# Side-chain replacements in a minibinder against a bacterial phosphotyrosine protein phosphatase I domain-containing protein

Target sequence: MPSVLFVCSANICRSPMAMAIFQSQVEQEPEIWLVESAGTWAPEGAPASVRSQMLLAERGLDLSNHRSRRVSREIIGSFDLVLTMEDGHKEALQIEFPDLAERIYLLSEMVGLKYNIADPMVGSDEDFRLTEHAITQILKDGYETIVQLASVNLSSAIE

Starting binder sequence: SPKVLRRIEIMKIFLRMYRRMAKGLEDTGSLSDEWAAWLDMYRFLIKELEERIAILEEEERRDNQ

In silico complex, binder last:
């Protein structure tokens, strides 16, 4: 069973959106995925932002049960692939967990690019929509790369 | 110790990211109770990071005596 962890700072806006979007996307696929999210320095047990919840509800996606959590070695080690919203997240996780560095990627690397998905919290409702759209497009266009990377890391763990 | 120094550097990365977010919220001004609550959350996380970094820096200083 392939697995992916989406990571941002607080696990409030971006990574819960990515989790819900990808989980919905893979429900149309034959593989069963484990899809979760966490934050590099998150509060424990906080809900997703109201704007993230409302935006995803427009698509029929429910984040109302999301509770924020902070990354740990146990959490990171449980996933085949770790996708971060910003380079700072990737850098910090790779420094902290160097033996897991090969499974940690910037989300935009799934489409062959290297750009950050900025935290929309300080922005407008349009910034939230642009963030949701960018995540949706990367997860759609980068799906084959995501499958490939999750499969390679699963095979390495078995060996 | 190299492990403690590495942990301090990682936490300083998080601190800079959160300080940028809190600054952005402060400059935008409060539009709702939710916005004020998120600003309070960022301020709490910043204070937590500052306290943890200070503890680790003191431990590193003691270890170098």
């Amino acid at each position: 069973m392939p697995s992916v962890l989406f990571v941002c700072s607080a696990n409030i806006c971006r990574s819960p959106m990515a989790m819900a979007i990808f989980q919905s996307q893979v429900e149309q696929e034959p593989e069963i995925w484990l899809v979760e999210s966490a934050g590099t320095w998150a509060p424990e047990g906080a809900p997703a932002s109201v704007r993230s919840q409302m935006l995803l509800a427009e698509r029929g996606l429910d984040l109302s049960n999301h509770r924020s959590r902070r990354v740990s070695r146990e959490i990171i080690g449980s996933f085949d692939l770790v996708l971060t919203m910003e380079d700072g997240h990737k850098e910090a996780l790779q420094i902290e967990f160097p033996d897991l560095a090969e499974r940690i990627y910037l989300l935009s690397e799934m489409v062959g690019l290297k750009y950050n998905i900025a935290d929309p919290m300080v922005g407008s409702d349009e910034d939230f929509r642009l963030t949701e759209h960018a995540i949706t497009q990367i997860l759609k266009d980068g799906y084959e790369t995501i499958v490939q990377l999750a499969s390679v890391n699963l095979s390495s763990a078995i060996e | 110790s190299p492990k403690v120094l590495r942990r301090i550097e990682i936490m300083k990365i998080f601190l800079r990211m959160y300080r940028r977010m809190a600054k952005g919220l402060e400059d935008t001004g409060s539009l709702s109770d939710e916005w004020a609550a998120w600003l309070d959350m960022y301020r709490f996380l910043i204070k937590e990071l500052e306290e943890r970094i200070a503890i680790l820096e003191e431990e590193e200083r003691r270890d170098n005596q």

All structures here are computed models, so every effect on binding is a prediction rather than a measurement.

## Glu34 to Lys

Binder Glu34, in helix 2, lies against target Val50 and hydrogen-bonds to its backbone. The Lys variant is predicted to bind much more weakly than the starting design. It has no reliable bound model, but the reversed charge may be unfavorable near target Arg51.

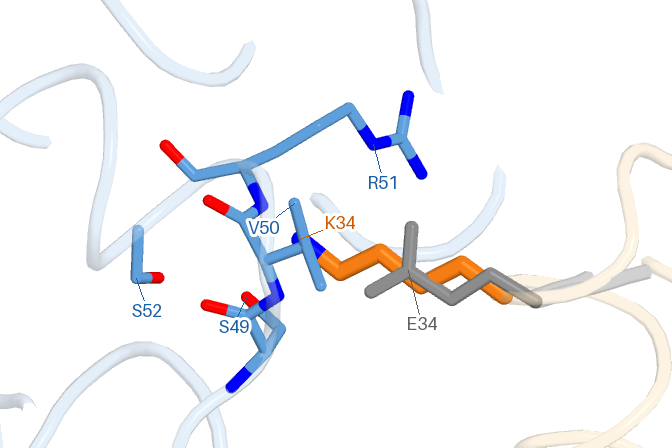
Glu34 to Lys, with the old side chain gray, the new one orange and target Ser49, Val50, Arg51 and Ser52 blue. Throughout, dashed lines are the polar contacts of just the one model drawn; the text follows the consensus of the predictions, so the two can differ.

## Arg6 to Met and Leu49 to Ser

Binder Arg6 (helix 1) contacts target Ile95, and Leu49 (helix 2) contacts target Trp41. Replacing both is predicted to be strongly deleterious. The binder cannot be placed with confidence, and lost packing at either site could be responsible.

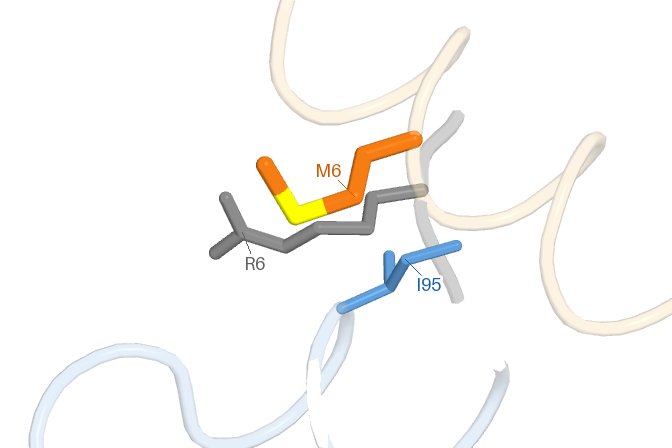
Arg6 to Met beside target Ile95.

## Arg6 to Tyr and Gly24 to Leu

In binder helix 1, Arg6 rests on target Ile95, while Gly24 only grazes target Val122. This variant comes out behind in the prediction. Its placement is uncertain, so contacts cannot explain the result.

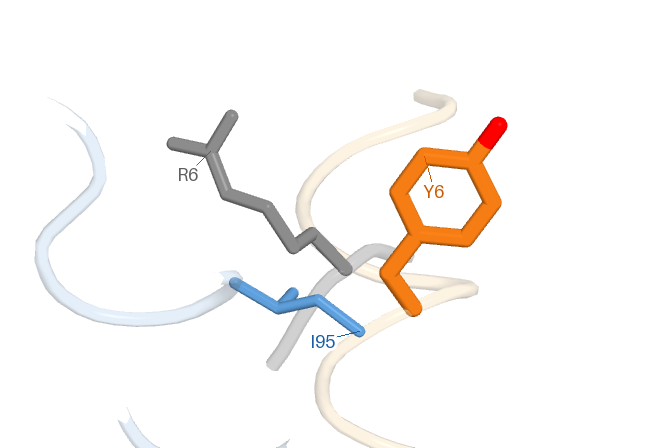
Arg6 to Tyr beside target Ile95.

## Arg6 to Glu and Glu48 to Tyr

Binder Arg6 touches target Ile95; Glu48, in helix 2, packs against and hydrogen-bonds to target Trp41 and forms a salt bridge with target Arg70. Predicted binding is much weaker. No dependable pose emerges, though Glu6 might be repelled by nearby target Glu96.

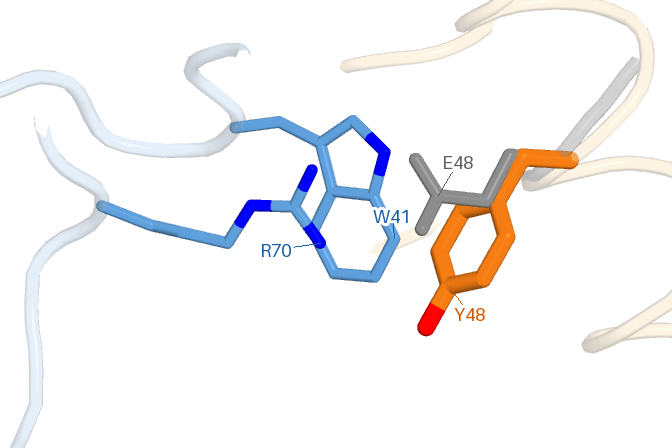
Glu48 to Tyr beside target Trp41 and Arg70.

## Ile10 to Phe and Trp38 to Ala

Binder Ile10 (helix 1) contacts target Ile95 and Glu96, and Trp38 (helix 2) covers target Ile12, Ser49 and Met121. The variant is predicted to bind much more tightly and becomes the running best.

Phe10 reaches target Thr40, Ala92 and Glu96, Ala38 retains only target Met121, and binder Glu34 gains packing, a backbone hydrogen bond and a salt bridge with target Arg51. The phenyl ring may fill its site better while Ala lets helix 2 settle, but their contributions cannot be separated.

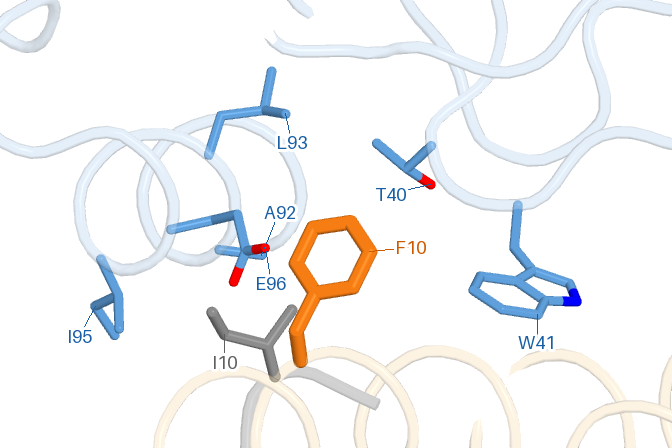
Ile10 to Phe among target Thr40, Ala92, Ile95 and Glu96.

## Phe10 to Trp

Binder Phe10 sits against target Thr40, Ala92 and Glu96. With Trp, the design falls far behind the running best in the prediction. Of those partners only Ala92 remains, and binder Ile13 loses its own contact with it, suggesting that the indole is too large for the site.

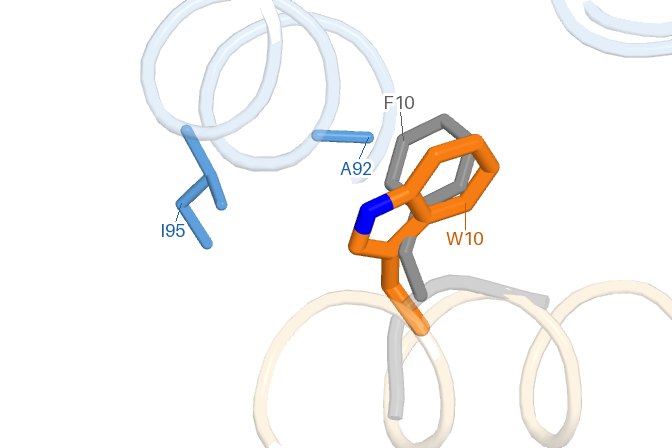
Phe10 to Trp beside target Ala92 and Ile95.

## Arg6 to Lys

Binder Arg6 leans on target Ile95. The charge-preserving replacement is predicted to be strongly deleterious. Lys6 hardly reaches Ile95, and binder Glu34 loses its packing with target Val50. Arginine's length and flat guanidinium group probably supply something that charge alone does not.

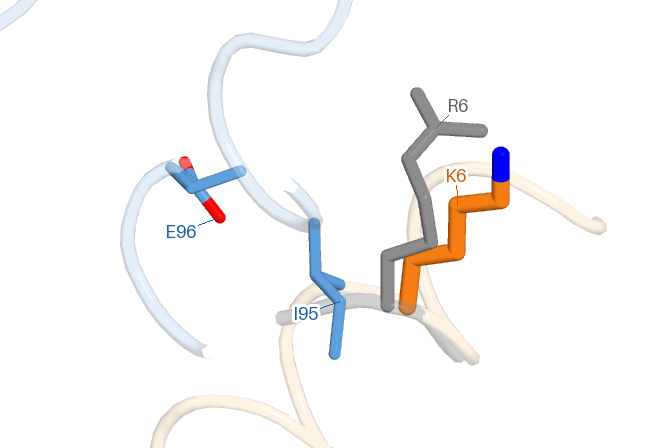
Arg6 to Lys beside target Ile95 and Glu96.

## Met41 to Val

Binder Met41, in helix 2, spans target Ile12 and Pro43. The Val variant is predicted to bind more weakly. Val41 keeps only Pro43, while binder Glu34 and Tyr42 lose packing with target Val50 and Met121, respectively. A short, β-branched residue may alter how the helix sits.

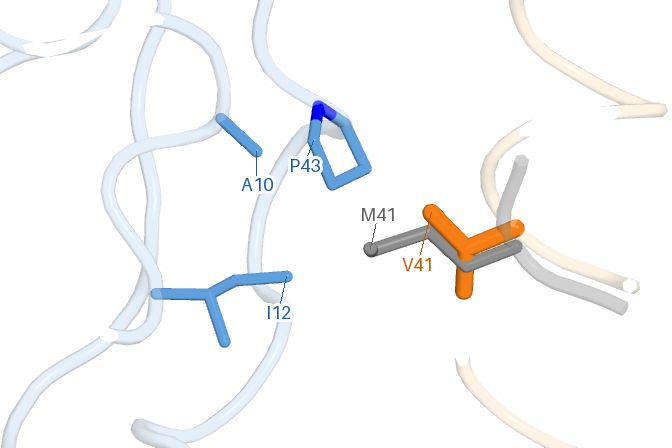
Met41 to Val near target Ala10, Ile12 and Pro43.

## Phe10 to Leu and Glu48 to Asp

Binder Phe10 contacts target Thr40, Ala92 and Glu96, and Glu48 engages target Trp41 and Arg70. The pair comes out far behind in the prediction. Asp48 preserves the glutamate's interactions, whereas Leu10 shifts to target Glu91 and Ala92, making loss of the ring the likelier cause.

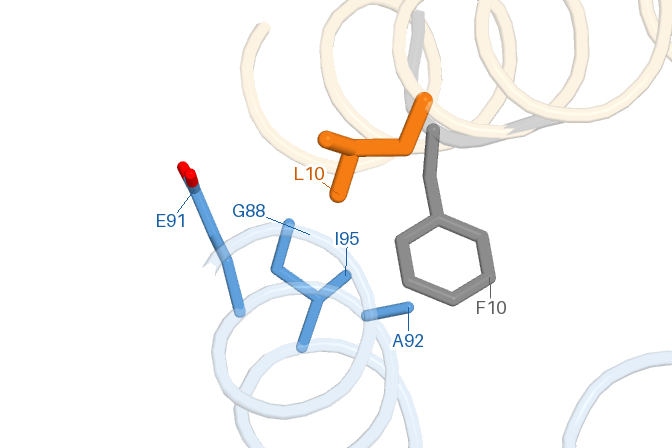
Phe10 to Leu near target Gly88, Glu91, Ala92 and Ile95.

## Phe10 to Arg and Met21 to Arg

In binder helix 1, Phe10 meets target Thr40, Ala92 and Glu96, and Met21 meets target Asp119 and Val122. Much weaker binding is predicted. The model finds no trustworthy arrangement; burying charges may cost more than the neighboring acids repay.

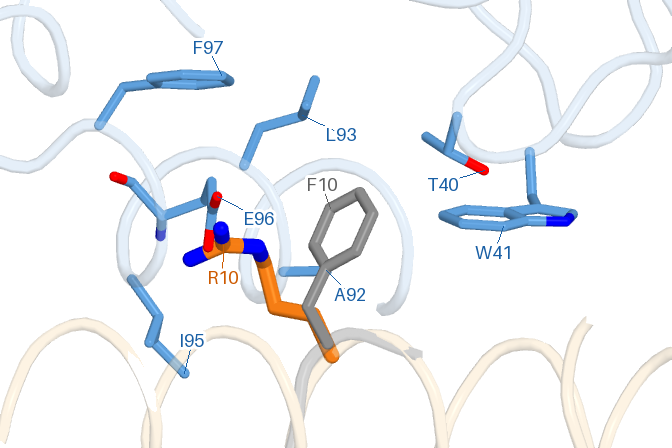
Phe10 to Arg among target Thr40, Trp41, Ala92 and Glu96.

## Trp35 to Gln

Binder Trp35, in helix 2, rests on target Val122 and hydrogen-bonds to the backbone of target Met121. Gln is predicted to be strongly beneficial and is carried forward.

Gln35 hydrogen-bonds to the backbone of target Met121, Val122 and Gly123, so a slim amide seems to suit this loop better than an indole. Binder Glu34 gains a hydrogen bond to target Ser49, although binder Tyr42 loses one to target Asp119.

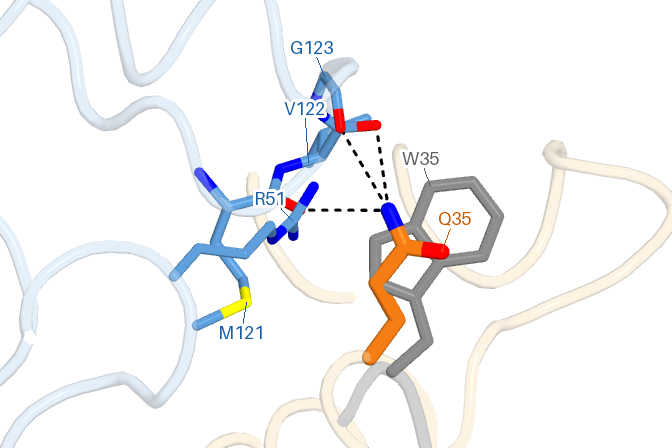
Trp35 to Gln near target Arg51, Met121, Val122 and Gly123.

## Met17 to Asn and Glu48 to Asp

Binder Met17 (helix 1) lies on target Gly88 and His89, and Glu48 links target Trp41 and Arg70. This variant comes out behind in the prediction. Asn17 trades its packing for a hydrogen bond to target Ser9, and Asp48 keeps the polar interactions but stops packing against Trp41. Reduced surface contact at either position may be the cost.

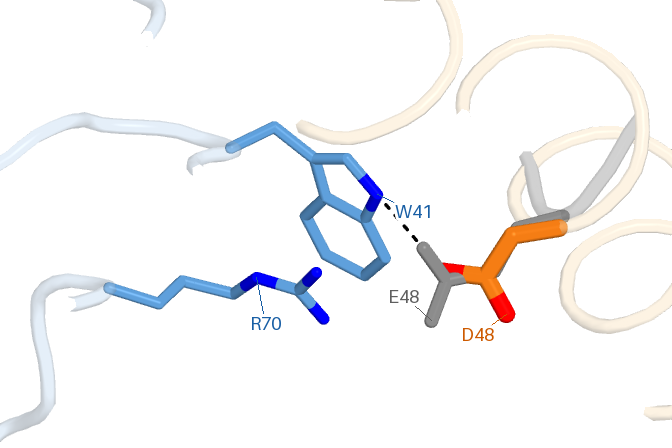
Glu48 to Asp beside target Trp41 and Arg70.

## Tyr18 to Ile and Ile55 to Glu

Binder Tyr18 (helix 1) nestles against target Ser9, Ala10 and Trp41 and hydrogen-bonds to their backbone; Ile55 (helix 2) has no persistent target partner. The combination is predicted to be deleterious. Ile18 touches only Trp41 and Glu55 stays unengaged, which points to the missing phenol group.

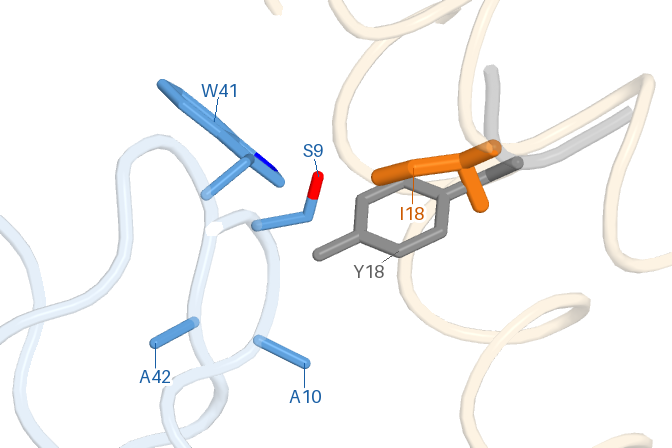
Tyr18 to Ile near target Ser9, Ala10, Trp41 and Ala42.

## Phe14 to Thr and Thr28 to Leu

In binder helix 1, Phe14 contacts target Thr40, Trp41, His89 and Ala92, while Thr28 just brushes target Val122. The variant comes out ahead in the prediction and becomes the running best.

Thr14 retains only Trp41, and Leu28 packs against Val122. Binder Ile13, Met17 and Met21 gain target Glu91, Glu86 and Ser9, respectively, though Met21 and Gln35 lose contacts with Val122. The gain may reflect a reseated helix, the added leucine, or both.

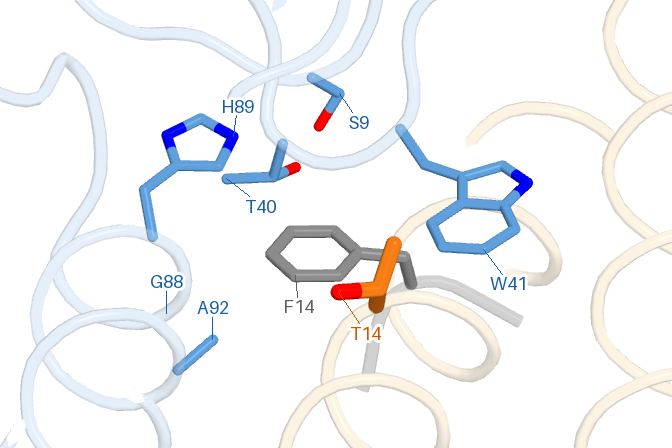
Phe14 to Thr among target Thr40, Trp41, His89 and Ala92.

## Phe10 to Asp and Met17 to Asn

Binder Phe10 now contacts target Thr40, Trp41, Ala92 and Glu96, and Met17 contacts target Glu86, Gly88 and His89. This variant is predicted to bind far more weakly. Asp10 keeps only Ala92, and Asn17 has no lasting contact. Short polar groups probably leave both sites underfilled, and target Glu96 may repel the aspartate.

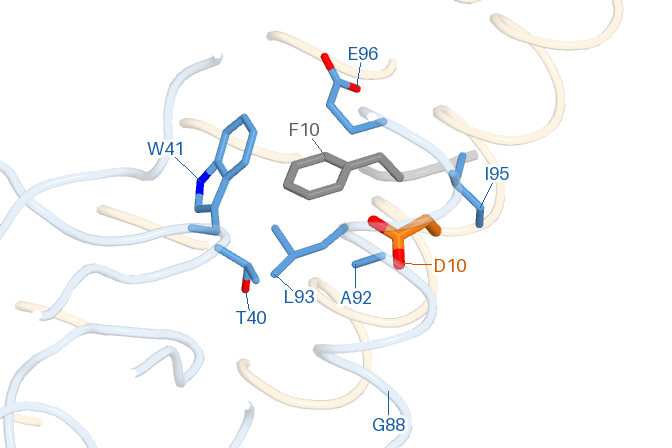
Phe10 to Asp among target Thr40, Trp41, Ala92 and Glu96.

## Met41 to Leu and Glu48 to Met

Binder Met41 touches target Ile12 and Pro43, while Glu48 bonds to target Trp41 and Arg70. Together the replacements are predicted to be neutral, and neither is kept. Leu41 retains only Pro43, and Met48 merely skims Trp41. The Ile12 contact and the salt bridge thus appear dispensable, unless opposing effects cancel.

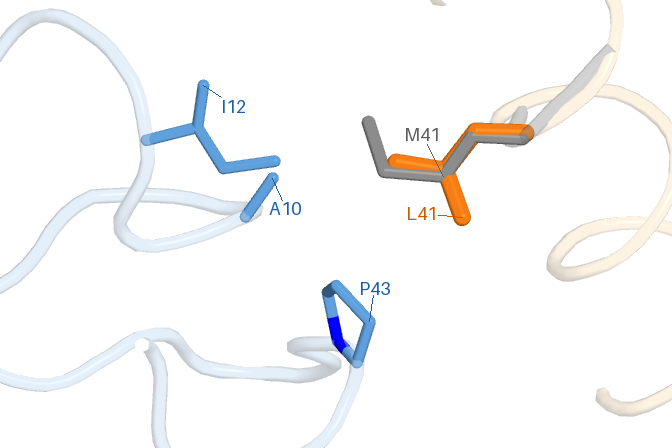
Met41 to Leu near target Ala10, Ile12 and Pro43.

## Tyr18 to Gln and Glu48 to Tyr

Binder Tyr18 hydrogen-bonds to the backbone of target Ser9, Ala10 and Trp41, and Glu48 pairs with target Trp41 and Arg70. Weaker binding is predicted. Both new residues contact only Trp41, with Gln18 keeping that backbone bond. Since Glu48's polar contacts seem expendable, lost reach at position 18 is the likelier explanation.

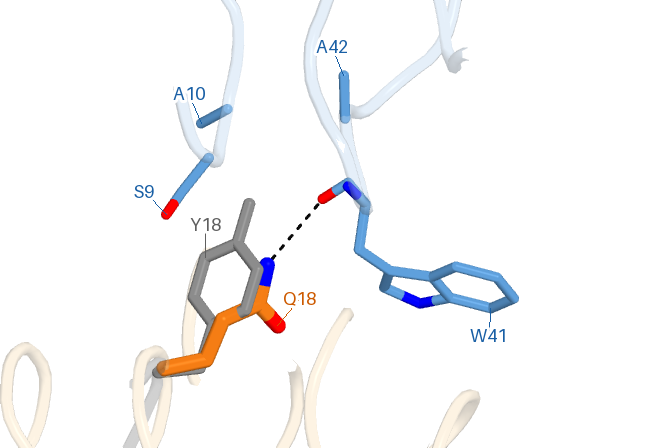
Tyr18 to Gln near target Ser9, Ala10, Trp41 and Ala42.

## Tyr42 to Phe and Leu49 to Phe

In helix 2 of the running best, Tyr42 again hydrogen-bonds to target Asp119, and Leu49 touches target Trp41. The pair is predicted to be strongly deleterious. Phe42 scarcely contacts Asp119, while Phe49 stays on Trp41 and binder Thr14 loses it. Either the missing hydroxyl or crowding around Trp41 could account for this.

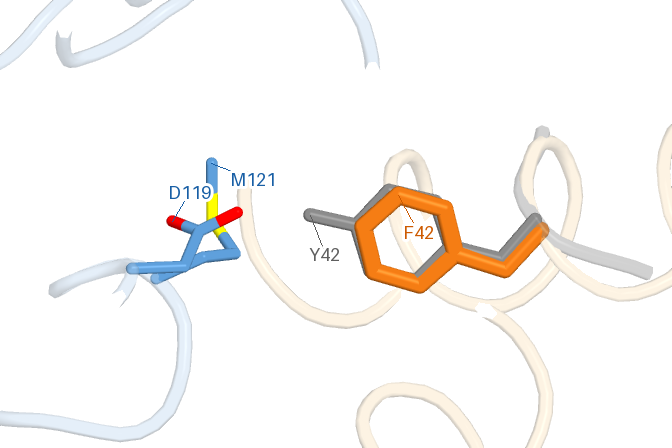
Tyr42 to Phe beside target Asp119 and Met121.

## The design with Phe10, Thr14, Leu28, Gln35 and Ala38

The best design overall combines Ile10 to Phe, Phe14 to Thr, Thr28 to Leu, Trp35 to Gln and Trp38 to Ala. Its interface is modeled with confidence, and it is predicted to bind much more tightly than the start.

Final binder sequence: SPKVLRRIEFMKITLRMYRRMAKGLEDLGSLSDEQAAALDMYRFLIKELEERIAILEEEERRDNQ

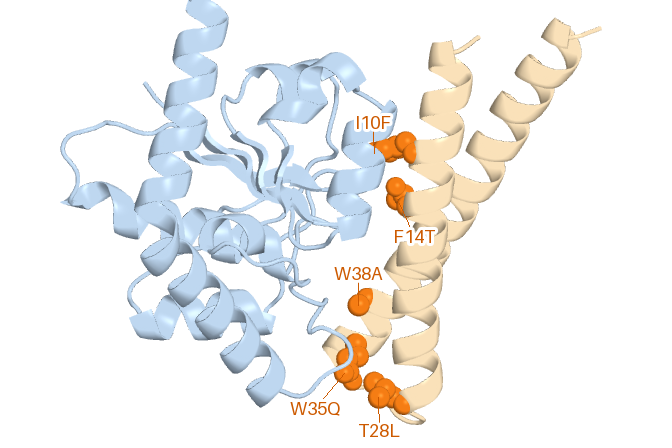
The final complex, with the target pale blue, the binder pale orange and side chains that differ from the start as orange spheres.

Against the target helix bearing Ala92 and Ile95, the predictions favor binder Arg6 and Phe10, for which even Lys and Trp, respectively, are poor substitutes. At the target's Met121 to Gly123 loop, they favor the backbone-bonding amide of binder Gln35.

Paired replacements give less direct support to binder Tyr18 and Tyr42 as hydrogen-bonding aromatics, to nonpolar Met17, Met21, Leu28 and Leu49, and to small residues at 14 and 38. Binder Glu34 is best left acidic near target Arg51, whereas the salt bridge from binder Glu48 seems optional. The predictions disfavor Val at binder position 41, a bulky indole at 35 and, on paired evidence, charged residues at 10.